Engineer: A lone arginine stands out in this site on 6-carboxy-5,6,7,8-tetrahydropterin synthase. The target's sequence is MISCTRKIEFDAAHRVVGHQGKCYKLHGHRYIVEATFVAKELSDIGMVIDFSDIKEKLGGWVGKNWDHNAILNISDKILGDQISSNIEQTIYYMDQNPTAENMAKHLLHVICPQLFKDSGIKCIKIRLYETPNCYAEAEKQ

The starting 71-residue minibinder is RKRIEARYLGVDLEADYPVAVYISTEYDEDDNKKEKLGFVDVDKKGKAIPSRDDADFSFENENGEEVYVRF

Analyst: That arginine is the target's R30. All structures and binding effects here are computed, not measured. The binder's V11 and V19 make backbone hydrogen bonds to target L26 and G28, while its F39 lies against target D11, A12, A13, G28 and H68. Each step edits the reference, the best binder so far.

Engineer: Would I23E, F39W and F71Q strengthen the grip?

Analyst: No, the predicted grip is far weaker, with no reliable pose. In the reference, I23 rests on target N86, and F71 has a backbone hydrogen bond to target H68. Tryptophan may crowd F39's space, or glutamate may replace I23 poorly; their effects are inseparable.

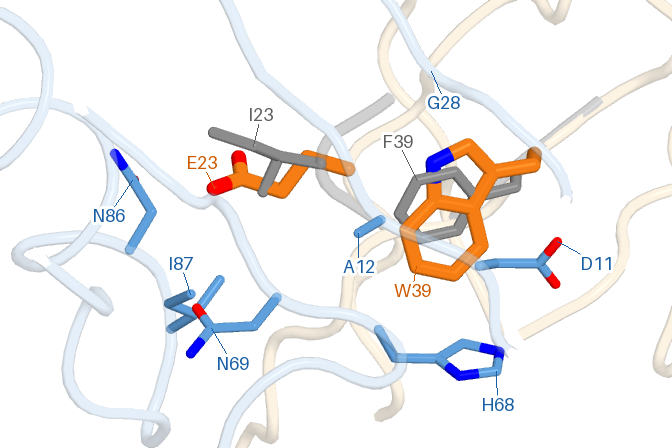
F39W and I23E overlaid on the earlier pose near target D11, H68 and N86, with old side chains gray, new ones orange and target residues blue. These views use one predicted model apiece and draw its polar contacts as dashes; the text follows the consensus of the predictions, so the two can differ.

Engineer: Do G10K, Y17S and V21Y bring stronger binding?

Analyst: No, modelled binding drops sharply and the pose becomes uncertain. The reference's G10 grazes target L26 and H27, Y17 covers target P132, and V21 fits against target A13 and H27. Lysine and tyrosine may add too much bulk, while serine gives up a ring.

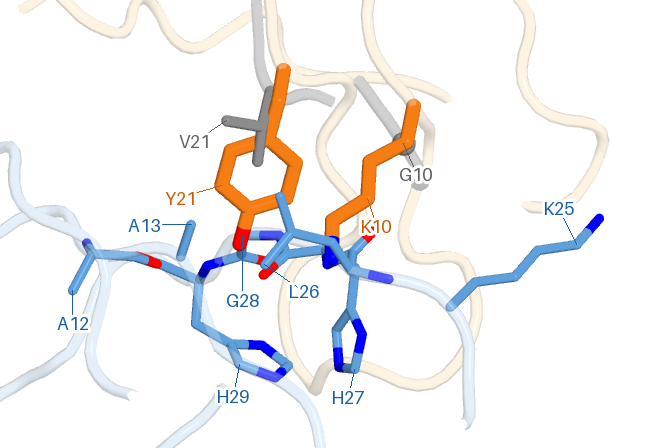
G10K and V21Y overlaid on the earlier pose beside target A13, L26 and H27.

Engineer: If built, would the Y17V and V21Y variant beat the reference?

Analyst: Probably not; it is predicted to fall far short, again without a trustworthy pose. Changing G10 is therefore unnecessary for such a loss. Crowding at target A13 and H27, or losing the ring on target P132, could explain both steps.

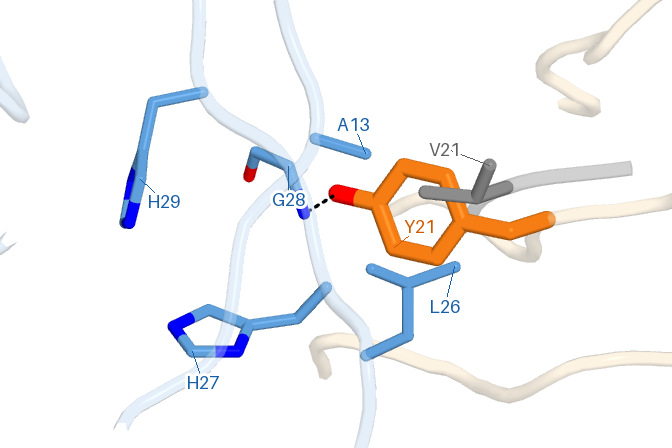
V21Y beside target A13, H27 and G28.

Engineer: Would I regret ordering E35Y, F39Q and R70Y?

Analyst: Probably; computed binding gets much worse, and no pose is convincing. The reference's E35 touches target N86 and I87, and its R70 forms a salt bridge with target D11. Removing that charge and making F39 polar could both hurt.

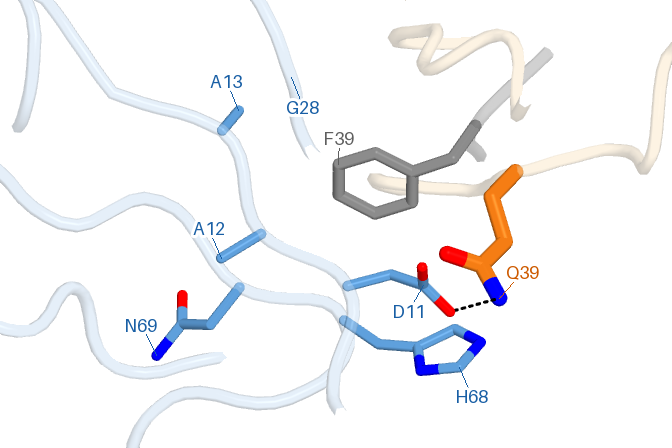
F39Q among target D11, A12, A13 and H68.

Engineer: My colleague thinks D16N, K36L and R70K bind more poorly. True?

Analyst: Yes, far more poorly by prediction, with no dependable placement. In the reference, D16 hydrogen-bonds to target N133 and K36 brushes target I87. Lysine keeps R70's charge but may reach target D11 less well, though the other edits also remove charges.

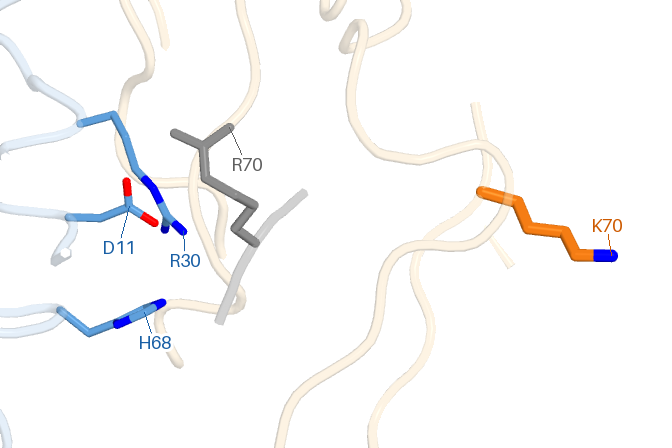
R70K overlaid on the earlier pose near target D11, R30 and H68.

Engineer: Would E35S and Y68E tighten the hold?

Analyst: Yes, predicted binding improves, and both edits enter the reference. Where E35 leaned on target N86 and I87, the small S35 hydrogen-bonds to the N86 backbone. Binder position 68 has no steady contact either way. Binder F39's backbone and D41 engage target R30, while R70 loses its bridge to target D11. Serine may allow a closer approach, but it isn't tested alone.

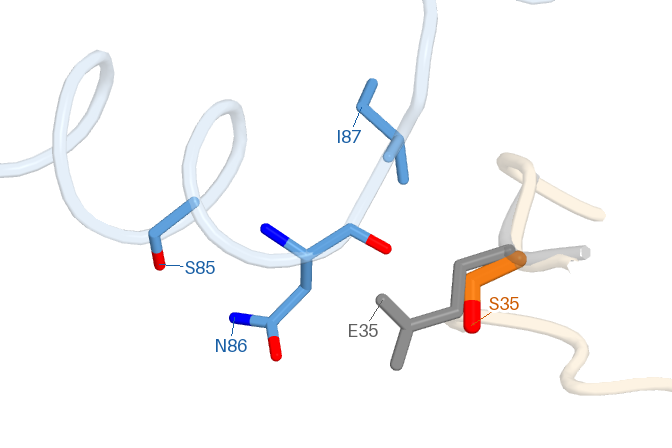
E35S beside target S85, N86 and I87.

Engineer: Do K36R and A55I give stronger binding?

Analyst: No, modelled binding roughly matches the reference, so neither is kept. Arginine only skims target I87, as lysine does, and binder loop position 55 has no lasting contact with either side chain.

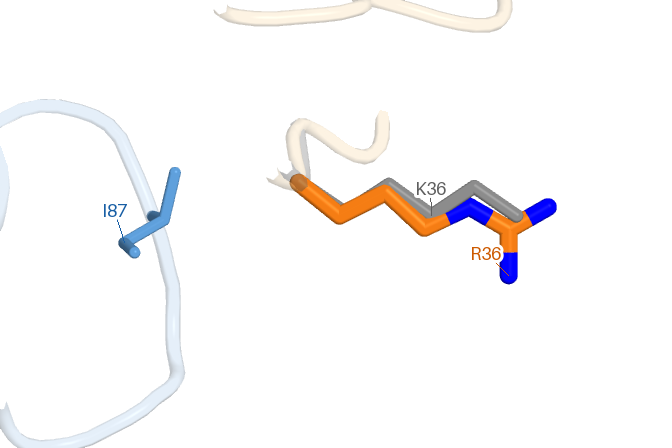
K36R near target I87.

Engineer: Would a variant with E14D, K36R and N61D come out ahead?

Analyst: Probably not; they are predicted to be about even, and the reference stays. Binder positions 14 and 61 remain off the interface, and R36 still just brushes target I87. Target R30 swaps its salt bridge from binder D41 to D53, which also nears the like-charged target E9, apparently an even trade.

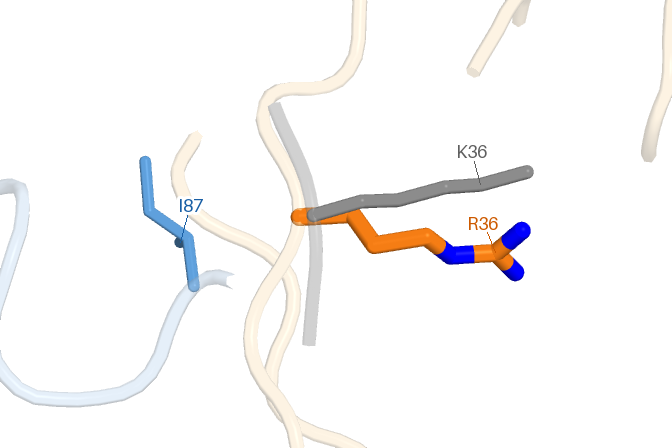
K36R and the nearby target I87.

Engineer: Are L9N and V40I edits I'd regret?

Analyst: Probably; expected binding is much worse. Binder L9 nestles against target L26, whereas asparagine hardly reaches it. V40's faint contact with target R30 also disappears, as does F39's backbone bond to it. Losing the hydrophobic leucine pairing is a plausible cause, though not an isolated one.

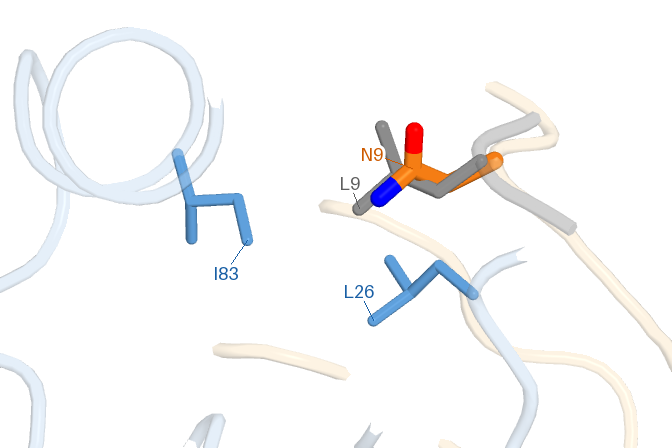
L9N near target L26 and I83.

Engineer: My colleague expects R7Q, K36R and N61D to weaken binding. Do they?

Analyst: No, predicted binding is far stronger, and all three join the reference. Binder position 7 gives up a glancing contact with target N86, and 61 stays clear. R36 now lies against target H68 and hydrogen-bonds to it, while S35 pairs backbone to backbone with target E88. In this design, binder D53 bridges to target R30, and R70 to target D11.

Engineer: Why does K36R behave differently here?

Analyst: The previous K36R variant has E14D and lacks R7Q. Removing R7 may let the binder settle differently, or E14D may mask a benefit. The contacts don't decide between them.

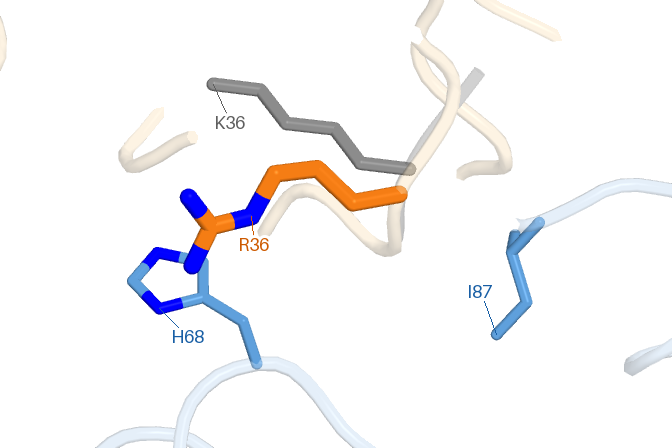
K36R beside target H68 and I87.

Engineer: Would D12M and I23Q strengthen the grip?

Analyst: No, the computed grip weakens greatly. Binder D12 sits against target H27, but methionine makes no steady contact. Q23 touches target I87 in place of N86, and binder R36 no longer rests against target H68. The losses spread beyond the edits, suggesting a shifted fit.

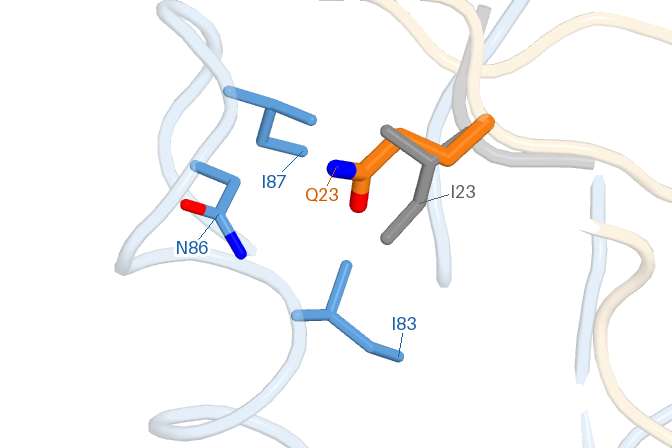
I23Q near target I83, N86 and I87.

Engineer: Do R36M and L37P improve binding?

Analyst: No, predicted binding falls steeply. Methionine still touches target H68 but lacks arginine's hydrogen bond. Binder L37 covers target N69, A70 and I87; proline reaches only H68 and N69. Proline also suits strands poorly, which may explain why binder S35 loses its backbone pairing with target E88.

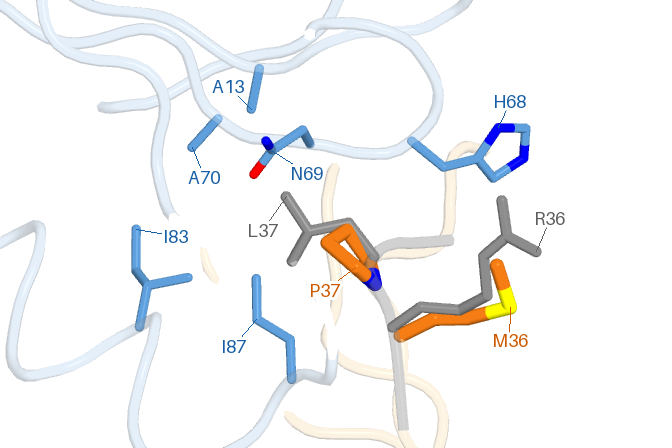
L37P and R36M near target H68, N69, A70 and I87.

Engineer: If made, would R52Q with R70I outdo the reference?

Analyst: Probably not; it is expected to trail badly. Binder R52 loses its light touch on target R30 and P132. Isoleucine, short and uncharged, cannot replace R70's salt bridge to target D11. An earlier gain comes despite losing that bridge, so the accompanying loss of binder S35's bond to target E88 may matter too.

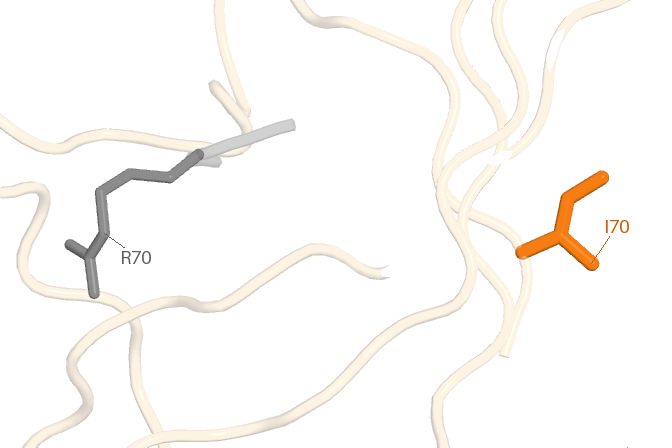
R70I, with the old binder overlaid on the new pose and no target residue close enough to draw.

Engineer: Would I regret F39L, R52P and R70K?

Analyst: Probably; modelled binding is far poorer. Binder L39 keeps target D11, A12 and H68 and gains a backbone bond to R30, but misses A13 and G28, which the phenylalanine ring reaches. Neither P52 nor K70 holds a target contact, so positive charge alone seems insufficient at 70.

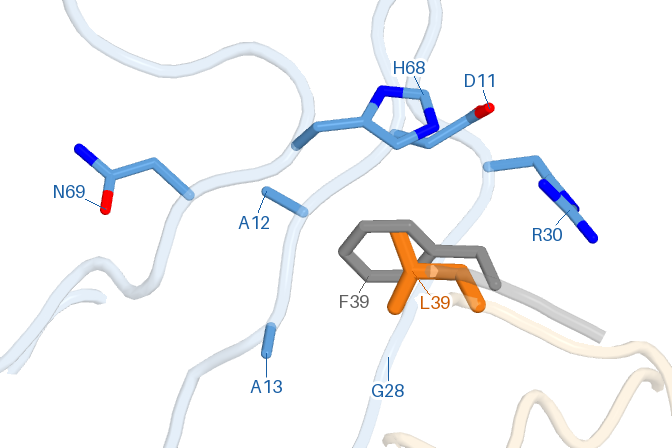
F39L among target D11, A13, G28, R30 and H68.

Engineer: Is my colleague right that L37F and F71Y bind more poorly?

Analyst: Yes, predicted binding is plainly weaker. Binder F37 keeps leucine's partners and adds target H68, I83 and I91, while Y71 turns a slight touch on H68 into a backbone hydrogen bond. Yet binder S35 loses target E88, and R36 stops resting on target H68. The larger ring may displace its strand neighbours, so extra contact need not help.

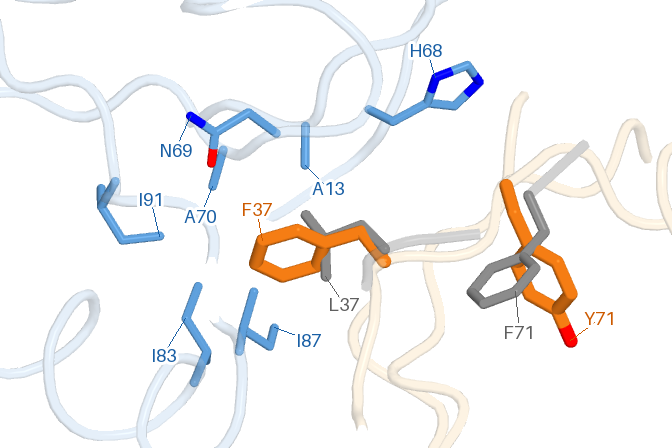
L37F and F71Y near target H68, A70, I83 and I91.

Engineer: Would V21F, I23R and R36H firm up the hold?

Analyst: No, the predicted hold is far weaker, with no credible pose. As with tyrosine, a ring replacing V21 may not fit against target A13 and H27. Arginine also puts charge where I23 meets target N86, and histidine may be too short for R36's bond to target H68.

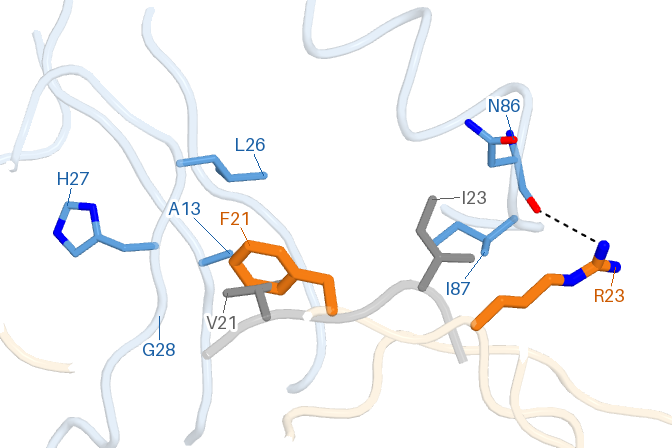
V21F and I23R near target A13, H27, N86 and I87.

Engineer: Do L9K, D12H and R52Y yield stronger binding?

Analyst: No, computed binding declines heavily. Binder H12 still meets target H27, but K9 leaves target L26, Y52 has no steady partner, and D53 lets go of target R30. As with L9N, a polar replacement seems to sacrifice useful hydrophobic contact.

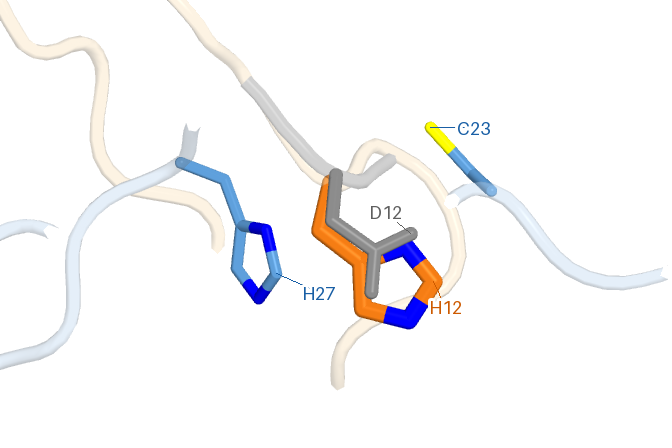
D12H beside target C23 and H27.

Engineer: Would a G10A, Y17K and F71K variant beat the reference?

Analyst: Probably not; it is predicted to lag far behind. Binder K17 still touches target P132, and K71 grazes target H68 much as F71 does. Binder A10 now presses on target L26, but neighbouring V11 loses its backbone bond to that residue. Even a methyl group may disturb this turn, although the lysines could contribute.

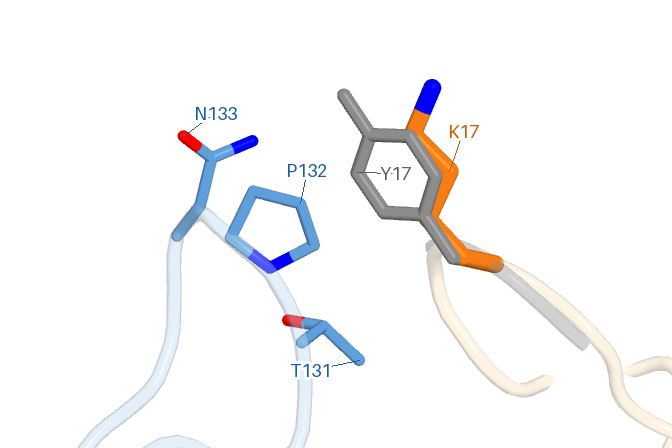
Y17K beside target T131, P132 and N133.

Engineer: Which design is best overall?

Analyst: The one carrying R7Q, E35S, K36R, N61D and Y68E, with a confident modelled interface and far stronger predicted binding than the start: RKRIEAQYLGVDLEADYPVAVYISTEYDEDDNKKSRLGFVDVDKKGKAIPSRDDADFSFEDENGEEVEVRF

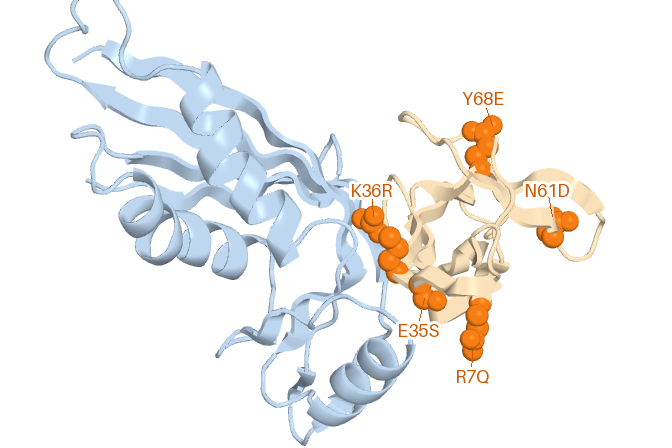
The final complex, with the target pale blue, the binder pale orange and side chains that differ from the start as orange spheres.

Engineer: What does this target want from a binder?

Analyst: The predictions favor backbone hydrogen bonds from binder V11, V19 and S35 to target L26, G28 and E88, supported by closely fitted hydrophobic side chains. That means leucine at 9 against target L26, a compact valine at 21 against A13 and H27, isoleucine at 23 against N86, leucine at 37 against N69, A70 and I87, and phenylalanine at 39 spanning D11 to A13, G28 and H68. Tyrosine at 17 covers target P132.

Among polar contacts, they favor binder arginines at 36 and 70 for target H68 and D11, and aspartates at 12, 16 and 53 for target H27, N133 and R30. They disfavor rings at 21, polar residues at 9 or 23, proline or extra bulk at 37, and replacing G10, F39 or R70. Every edit comes in combination, so these preferences are inferences.